# Reading a kinase surface, one swap at a time

The binder covers a patch of its target where an exposed strand runs between helices and loops. Much of the patch is apolar, and the strand's backbone offers hydrogen-bonding partners along its edge. The target is a serine/threonine protein kinase from leotiomycete fungi, possibly one domain of a longer protein. Kinases of this family transfer phosphate onto other proteins.

The binder is an antibody Fv, with a heavy chain (HC) and a light chain (LC). Every structure and every outcome below is computed; nothing has been measured in a laboratory. Residues are numbered sequentially along each chain shown, not by an antibody scheme.

Target sequence: MAFLGALESALAHLHNLGLAHNDLNPANILISETGMPVLIDFDSCRPIGQRLLHSRGTPGWTDESDSWDTSEIRHDTFAIEKIRGWLDEQLKVVGPTL

Starting design, the first parent sequence: VH: QVQLVQSGAEVKKPGSSVKVSCKASGGSLSAFPVSWVRQAPGQGLEWMGWIMPVLGMTNYAQKFQGRVIITADESSNTAYMELNSLKSEDTAVYYCAKPQPNSEGLYSLGSLIIFAIWGQGTMVTVSS VL: DIVLTQTPLSLPVSLGDQASISCRSSQSLLYSNGNSYLHWYLQKPGQSPKLLIYKASNRASGVPDRFSGSGSGTDFTLKISRVEAEDLGVYFCSQTFDVSPVTFGAGTKLELK

In silico complex, binder last:
Amino acid sequence: MAFLGALESALAHLHNLGLAHNDLNPANILISETGMPVLIDFDSCRPIGQRLLHSRGTPGWTDESDSWDTSEIRHDTFAIEKIRGWLDEQLKVVGPTL
Amino acid sequence: QVQLVQSGAEVKKPGSSVKVSCKASGGSLSAFPVSWVRQAPGQGLEWMGWIMPVLGMTNYAQKFQGRVIITADESSNTAYMELNSLKSEDTAVYYCAKPQPNSEGLYSLGSLIIFAIWGQGTMVTVSS
Amino acid sequence: DIVLTQTPLSLPVSLGDQASISCRSSQSLLYSNGNSYLHWYLQKPGQSPKLLIYKASNRASGVPDRFSGSGSGTDFTLKISRVEAEDLGVYFCSQTFDVSPVTFGAGTKLELK
């Protein structure tokens, strides 16, 4: 919950600044010493609507029906929804100790 | 350098439970995830799950869901794996393992389970 | 689940031989950052596995130069340029592209002729 919520907040902030990441996947999400997500690898990050020159995202983390011509919020929301589904399936919390 | 030292061998009857410990030294357990992997005699490696104390989260392989409980106790710097409803096919060596961090000491979601440091293993034998 | 197929399952060698072990993945393990999340371990009899190569080609600390990993995407190779007695044992590949479940190859036993 907290980790995923923080990740969603970081993406929302990026989108509010008029940018999309365009390459969100598990390898591009670090876990800080305090357990917070840190987005990395902004090589594909562009203003929303701007042409993408070299990025196609990571196969398996992109919607294959998408043209990927321009920087779009939907590239990030597709990836985060897949990460959410993956995390929800795998990370059922069972009494962790702190 | 972190080291992982596991509890001793156990002999169990079918239907019982086992709890294997994994004590860390040279580093705080809360600073890194711990995975559990098992190996039946003459067989390959089988991942069971991990705990990531900094996230307060655990993750279990589907095969073990409902039978395995992975925990950590920061005060004793020890992780535990408990396997319930034991069957003869659970006879195996059980290992704890620590992943390799990046150059800055951090882990990505994609790198949690590259196992750089392993405990010595705990033989669990399930027999009537 | 991502299936890893190792070949051969048994590789008899003489000391000093070059050895080559293959691991093939049922789907690409390549991320856009250029890394393939395929790793190699050696398990000697009676011992815990030891990490040899991570992310296809990076040697772990303390691993001799005679070990090298190559490949990308779906096809990977571990090579030993000159087999020494301490290299005998079972080699496993493992993938962490899909963080759950982690899967392993069935193993390749490197043994003397």

In the starting model, the HC does most of the work. Its CDR-H3 lies along the target strand around Ile29 and Ile31, while CDR-H2 reaches Phe3, Gly35 and Leu91. The LC covers the loops near Asn25, Ala27 and Thr58. Each design below is compared with the parent sequence of the moment, which changes only when a design is predicted to beat it.

## HC leucine 109 to methionine

Problem: HC Leu109 sits in CDR-H3. Is swapping leucine 109 to methionine harmful or helpful?

Solution: Harmful, apparently, so the predicted ranking leaves the parent sequence in place. Leu109 packs against the target's Phe3, Pro26, Ile29 and Trp86, and its backbone pairs with Pro26 and Ile29. The model cannot place Met109 reliably. Both side chains are apolar, so a likely reason is shape: the longer, more flexible methionine may suit this pocket less well.

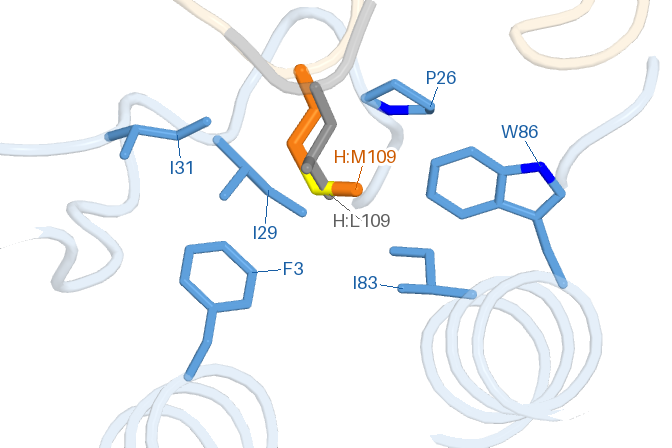
HC leucine 109 to methionine, with the old side chain in gray, the new one in orange and target residues, including Phe3, Pro26, Ile29 and Trp86, in blue. Here and below, any dashes link polar atoms that lie close in one sampled model; the text counts only contacts that most of the models share.

## HC threonine 58 to isoleucine with HC leucine 112 to methionine

Problem: One swap is in CDR-H2, the other in CDR-H3. Up, down or flat: how does the pair affect binding?

Solution: Flat, by prediction, and the parent sequence stays. Thr58 only grazes the target's Gln90, Leu91, Lys92 and Val94, and Ile58 keeps just a light touch on Gln90. Leu112 packs on Ile31, a contact that thins with methionine. Neither position appears to carry much weight here, though the pair cannot show what each swap does alone.

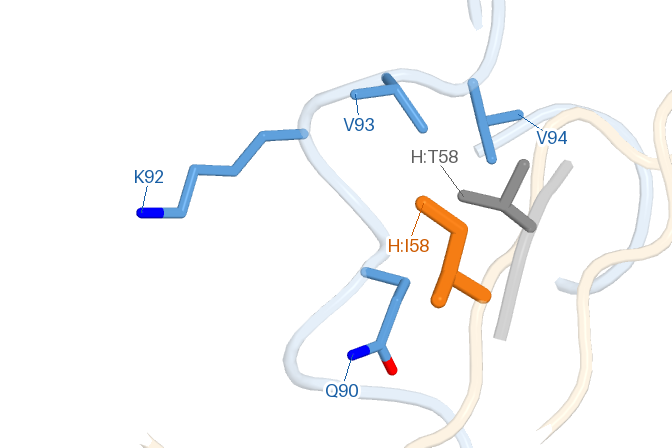
HC threonine 58 to isoleucine, near the target's Gln90, Lys92, Val93 and Val94.

## HC serine 108 to aspartate

Problem: HC Ser108 is in CDR-H3. How does swapping serine 108 to aspartate alter the way the binder recognises the target?

Solution: Predicted recognition worsens, and the swap is dropped. Ser108 is small and rests against the target's Ala27. With aspartate, the model finds no dependable placement. A negative charge beside an apolar alanine is a plausible cause.

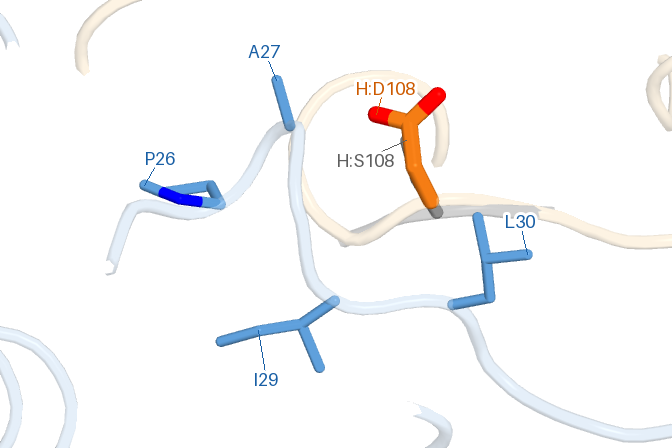
HC serine 108 to aspartate, near the target's Pro26, Ala27, Ile29 and Leu30.

## HC leucine 55 to proline

Problem: HC Leu55 is in CDR-H2. Is swapping leucine 55 to proline harmful or helpful?

Solution: Harmful, apparently, in the computed comparison; the parent sequence is unchanged. Leu55 packs on the target's Phe3, Ile31 and Gly35, whereas Pro55 has no trustworthy modelled position. Proline is apolar too, but smaller and more rigid, so it probably fills this site less well.

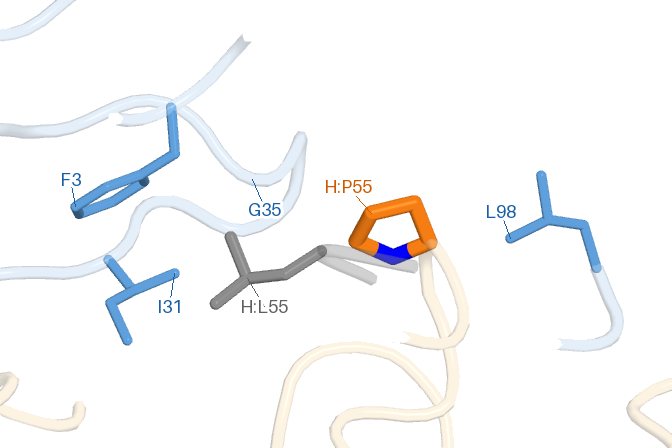
HC leucine 55 to proline, laid onto the earlier design's pose, near the target's Phe3, Ile31, Gly35 and Leu98.

## HC leucine 109 to methionine with LC serine 32 to histidine

Problem: The CDR-H3 swap returns, now paired with one in CDR-L1. Up, down or flat: how does the double variant affect binding?

Solution: Down, by prediction, and neither swap is kept. LC Ser32 hydrogen-bonds to the target's Asp23 and Thr58, but the model is unsure where His32 goes, as it is for Met109. Methionine 109 already ranks worse alone, so histidine does not rescue it. Histidine's own effect remains unknown.

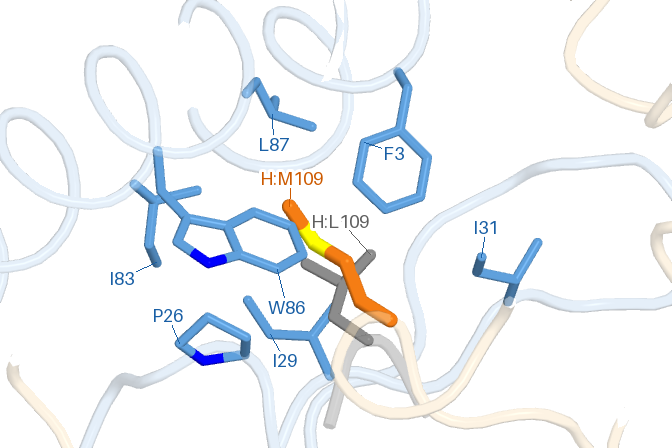
HC leucine 109 to methionine in the double variant, near the target's Phe3, Pro26, Ile29 and Trp86.

## HC tyrosine 107 to isoleucine

Problem: HC Tyr107 is in CDR-H3, alongside the target strand. How does swapping tyrosine 107 to isoleucine alter recognition?

Solution: Predicted recognition improves, and isoleucine 107 joins the parent sequence. The backbone pairing with the target's Ile31 survives the swap. Elsewhere the pose shifts: HC Ala31 and Phe32 gain packing on Glu33, Ile31 and Ser32, while Leu55, Asn59 and Leu112 each lose a contact. Residue 107 gains no contact of its own, so the listed contacts do not fully explain the result.

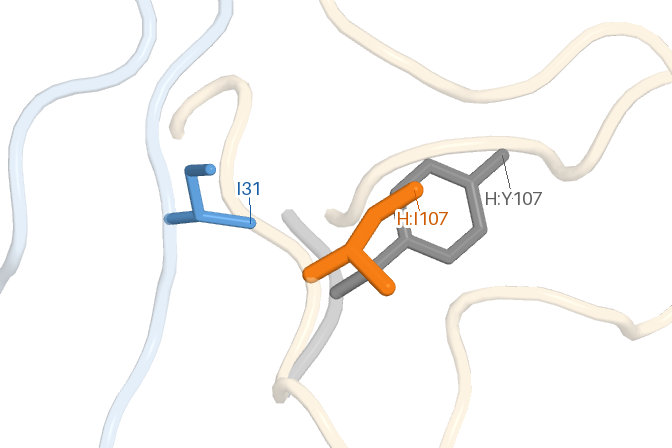
HC tyrosine 107 to isoleucine, beside the target's Ile31.

## HC leucine 106 to glycine

Problem: HC Leu106 is also in CDR-H3. Is swapping leucine 106 to glycine harmful or helpful?

Solution: Harmful, apparently, according to the model, so leucine stays. Leu106 packs on the target's Leu30, Ser32 and Val38. Glycine has no side chain to replace that apolar contact, and its position is not predicted with confidence.

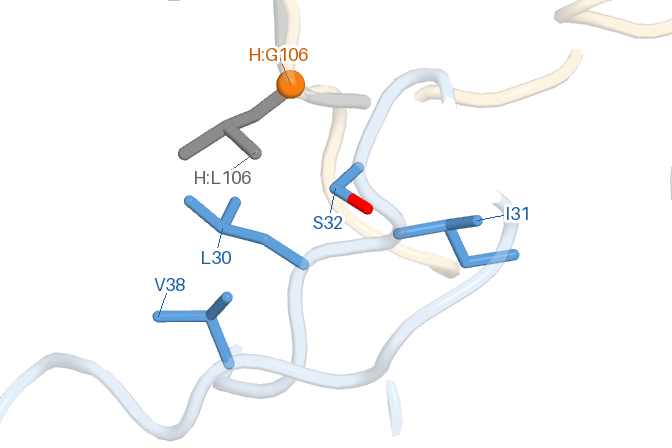
HC leucine 106 to glycine, near the target's Leu30, Ile31, Ser32 and Val38.

## HC phenylalanine 32 to tyrosine with HC glycine 110 to methionine

Problem: These swaps fall in CDR-H1 and CDR-H3. Up, down or flat: how does the pair affect binding?

Solution: Up, by prediction, and both swaps are carried forward. Tyr32 keeps the ring's packing on the target's Ile31, Ser32 and Glu33, and its side chain adds hydrogen bonds to the backbone of Ile31 and Glu33. Gly110 gives up a backbone pairing with Pro26, while Met110 packs on Pro26, Ala27 and Trp86. Extra apolar contact may help, but this design alone cannot divide the credit.

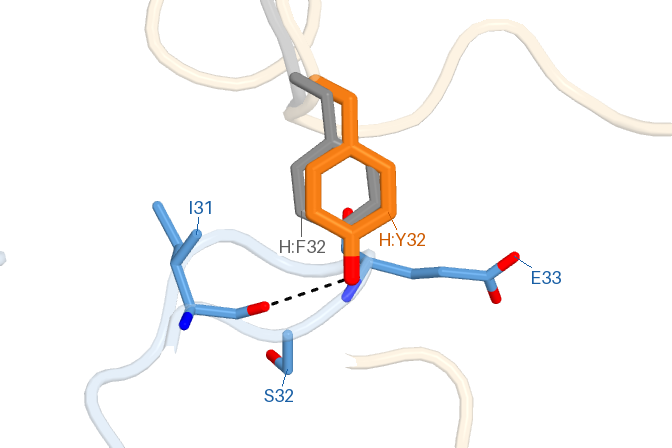
HC phenylalanine 32 to tyrosine, near the target's Ile31, Ser32 and Glu33.

## LC asparagine 33 to lysine

Problem: LC Asn33 is in CDR-L1. How does swapping asparagine 33 to lysine alter recognition?

Solution: Predicted recognition improves, and lysine 33 enters the parent sequence. Asn33 packs on the target's Ala27. Lys33 instead forms salt bridges with Asp41 and Asp43. Opposite charges attract, which probably accounts for the gain.

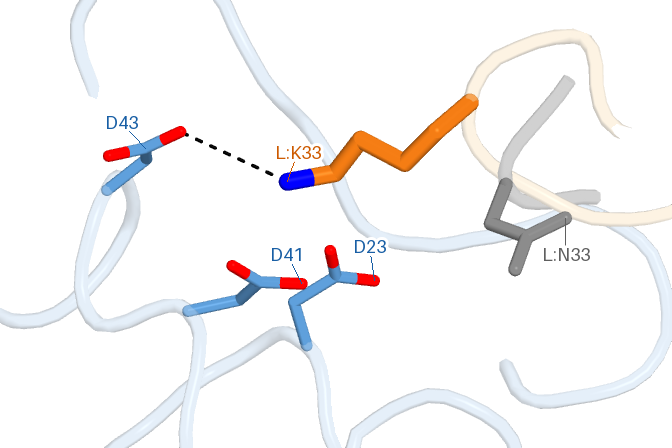
LC asparagine 33 to lysine, with the old binder laid onto the new pose, near the target's Asp23, Asp41 and Asp43.

## HC tyrosine 32 to phenylalanine

Problem: This swap reverses one of the earlier pair, in CDR-H1. Is tyrosine 32 to phenylalanine harmful or helpful?

Solution: Neither, apparently; the designs are predicted to rank about level, and tyrosine stays. Phe32 loses the hydrogen bonds to the backbone of Ile31 and Glu33 but keeps the packing on Ile31, Ser32 and Glu33. The aromatic ring seems to matter more than the hydroxyl. That hints that methionine 110 supplied much of the earlier gain, though the parent sequence has changed since.

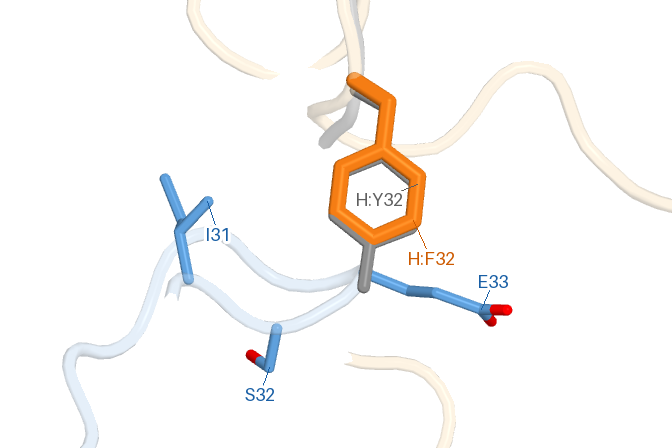
HC tyrosine 32 to phenylalanine, near the target's Ile31, Ser32 and Glu33.

## HC serine 30 to tryptophan with HC alanine 31 to methionine

Problem: Both swaps put larger side chains into CDR-H1. Up, down or flat: how does the pair affect binding?

Solution: Down, and by a large margin in the prediction; both are dropped. Ser30 packs on the target's Glu33, but Trp30 holds no steady contact. Ala31 loses its backbone pairing with Glu33, though Met31 packs on Glu33 and Thr34. Neighbouring Tyr32 also loses its contacts with Ile31 and Ser32. The added bulk may be displacing the loop, but the two swaps cannot be separated.

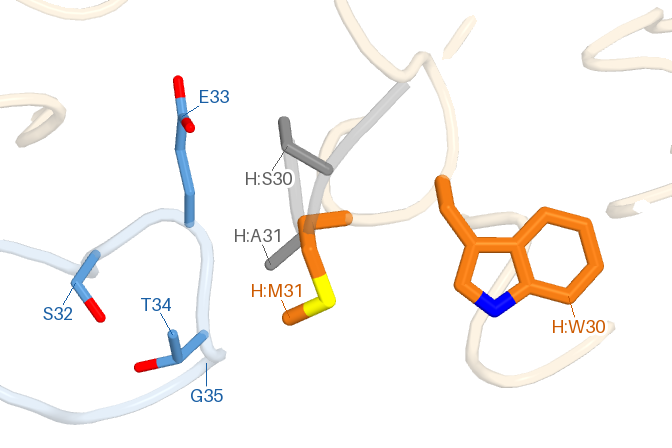
HC serine 30 to tryptophan and alanine 31 to methionine, near the target's Ser32, Glu33, Thr34 and Gly35.

## HC asparagine 59 to isoleucine

Problem: HC Asn59 is in CDR-H2. How does swapping asparagine 59 to isoleucine alter recognition?

Solution: Predicted recognition worsens, so asparagine remains. Its side chain hydrogen-bonds to the backbone of the target's Gln90 and packs on Leu91 and Lys92. Ile59 keeps the packing but, being apolar, cannot make the hydrogen bond. That loss probably contributes, although contacts in CDR-H1 and elsewhere in CDR-H2 also change.

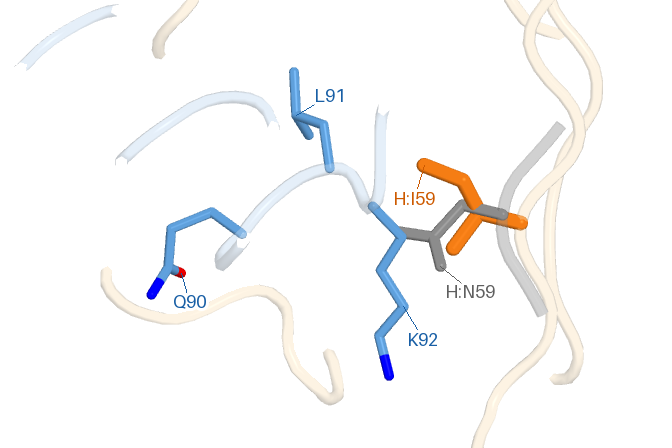
HC asparagine 59 to isoleucine, near the target's Gln90, Leu91 and Lys92.

## HC methionine 57 to serine

Problem: HC Met57 is in CDR-H2. Is swapping methionine 57 to serine harmful or helpful?

Solution: Helpful, apparently, in the model's ranking, and serine 57 joins the parent sequence. Met57 packs on the target's Val93; Ser57 trades that for side-chain hydrogen bonds to the backbone of Leu91 and Lys92. A small polar residue seems to suit this exposed backbone. The gain comes despite two losses nearby: Ala31's pairing with Glu33 and Asn59's hydrogen bond to Gln90.

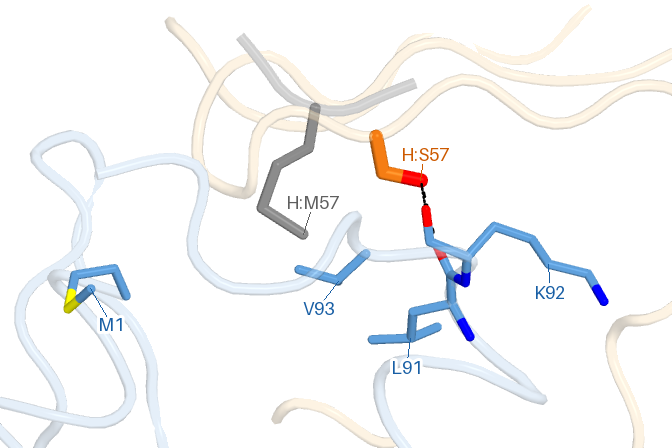
HC methionine 57 to serine, near the target's Met1, Leu91, Lys92 and Val93.

## LC tyrosine 31 to valine

Problem: LC Tyr31 is in CDR-L1. Up, down or flat: how does swapping tyrosine 31 to valine affect binding?

Solution: Flat, by prediction, and tyrosine stays. Tyr31 packs on the target's Asn25, Pro26, Ala27 and Trp61 and hydrogen-bonds to Trp61. Val31 only brushes Asn25, Ala27 and Thr58. Tyrosine's many contacts therefore seem to add little to the predicted result.

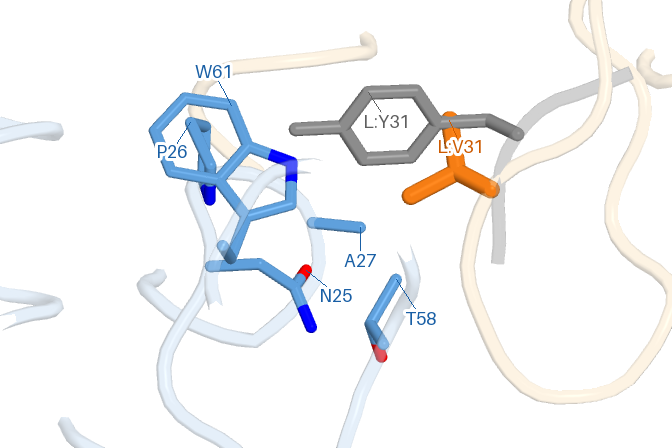
LC tyrosine 31 to valine, near the target's Asn25, Pro26, Ala27, Thr58 and Trp61.

## HC glycine 105 to alanine

Problem: HC Gly105 is in CDR-H3. How does swapping glycine 105 to alanine alter recognition?

Solution: Predicted recognition is essentially unchanged, and glycine is kept. Either residue makes only slight contact with the target's Ile31, Ser32 and Glu33. HC Leu112 loses its packing on Ile31, with no clear effect on the ranking.

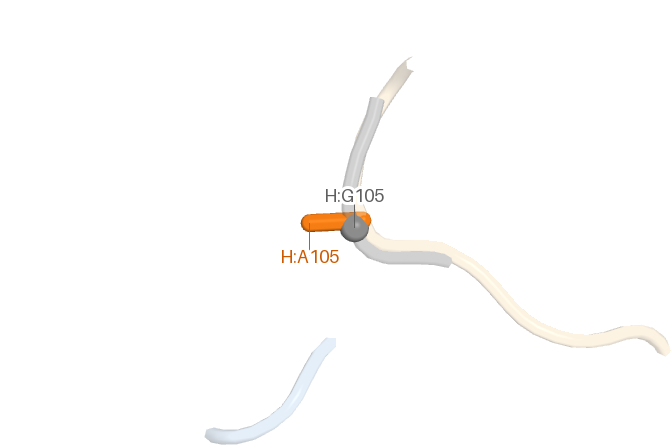
HC glycine 105 to alanine, with no target residue close enough to be drawn.

## LC tyrosine 31 to lysine

Problem: The same CDR-L1 position is tried with a charged side chain. Is tyrosine 31 to lysine harmful or helpful?

Solution: Harmful, apparently, by the computed ranking, and the parent sequence holds. Lys31 makes no lasting contact with the target. Since valine is tolerated here, losing tyrosine's contacts is not a sufficient explanation. Lysine's charge may sit poorly beside Pro26, Ala27 and Trp61.

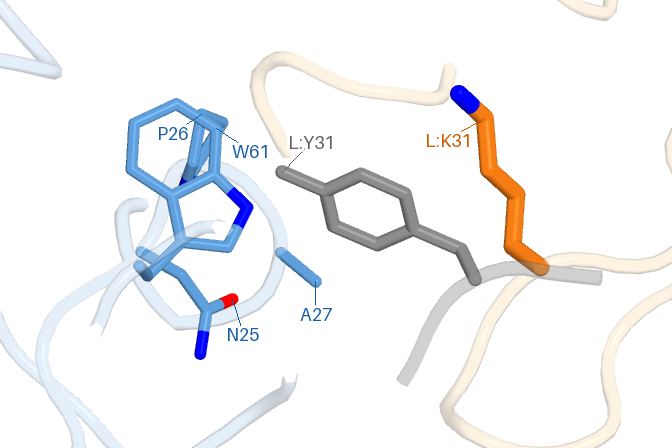
LC tyrosine 31 to lysine, near the target's Asn25, Pro26, Ala27 and Trp61.

## LC phenylalanine 97 to leucine

Problem: LC Phe97 is in CDR-L3. Up, down or flat: how does swapping phenylalanine 97 to leucine affect binding?

Solution: Flat, by prediction, so phenylalanine stays. Both side chains are apolar, and both just skim the target's Gln90. With so little contact to alter, a level result is unsurprising.

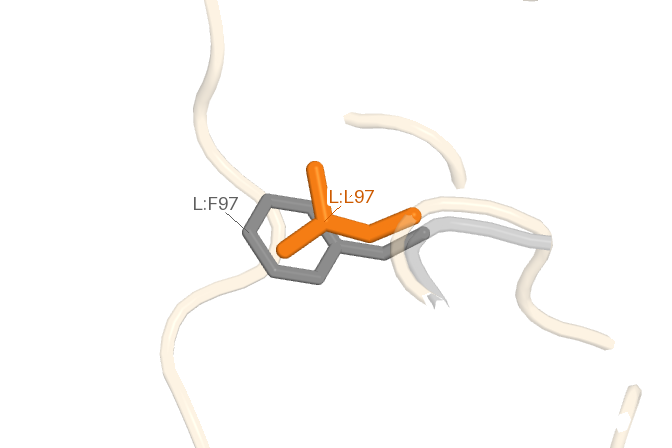
LC phenylalanine 97 to leucine, with no target residue close enough to be drawn.

## The overall best design

The best design is the parent sequence as it stands after methionine 57 to serine. It carries five swaps: HC tyrosine 107 to isoleucine, phenylalanine 32 to tyrosine, glycine 110 to methionine and methionine 57 to serine, plus LC asparagine 33 to lysine. It is predicted to rank far better than the starting design.

Final design: VH: QVQLVQSGAEVKKPGSSVKVSCKASGGSLSAYPVSWVRQAPGQGLEWMGWIMPVLGSTNYAQKFQGRVIITADESSNTAYMELNSLKSEDTAVYYCAKPQPNSEGLISLMSLIIFAIWGQGTMVTVSS VL: DIVLTQTPLSLPVSLGDQASISCRSSQSLLYSKGNSYLHWYLQKPGQSPKLLIYKASNRASGVPDRFSGSGSGTDFTLKISRVEAEDLGVYFCSQTFDVSPVTFGAGTKLELK

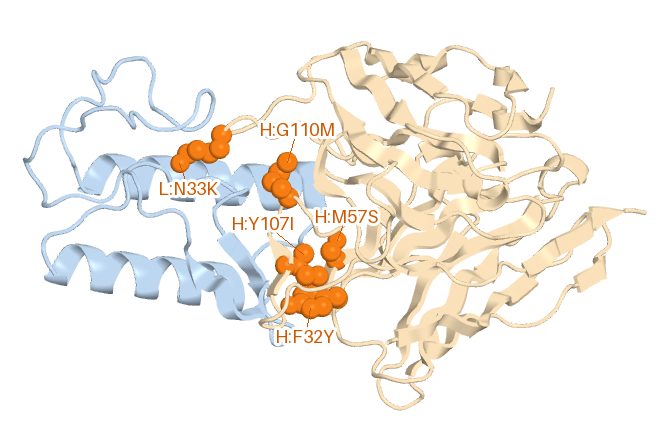
The whole final complex, with the target in pale blue, the binder in pale orange and the side chains that differ from the start as orange spheres.

## What this target wants from a binder

The predictions favor a CDR-H3 that runs along the target strand with well-fitted apolar side chains. Leucine suits HC 109, over Phe3, Ile29 and Trp86, better than methionine does. HC 106 needs its leucine rather than glycine, and isoleucine beats tyrosine at HC 107. Methionine at HC 110 probably helps, though it arrived with another swap. HC 108 favors small serine over charged aspartate.

In CDR-H2, leucine at HC 55 is preferred to rigid proline. Nearby, the target's exposed backbone around Gln90 to Lys92 rewards polar side chains: serine at HC 57 and asparagine at HC 59, rather than methionine and isoleucine. In CDR-H1, an aromatic ring at HC 32 works with or without its hydroxyl, while large residues at HC 30 and 31 together are best avoided.

On the light chain, a positive charge at LC 33 suits the target's acidic cluster of Asp23, Asp41 and Asp43. The same charge at LC 31 does not help, where tyrosine and valine rank alike. Placement matters as much as chemistry. HC 105 and LC 97 tolerate the conservative swaps tried, as do HC 58 and 112 when changed together, so they look like less promising places to seek gains.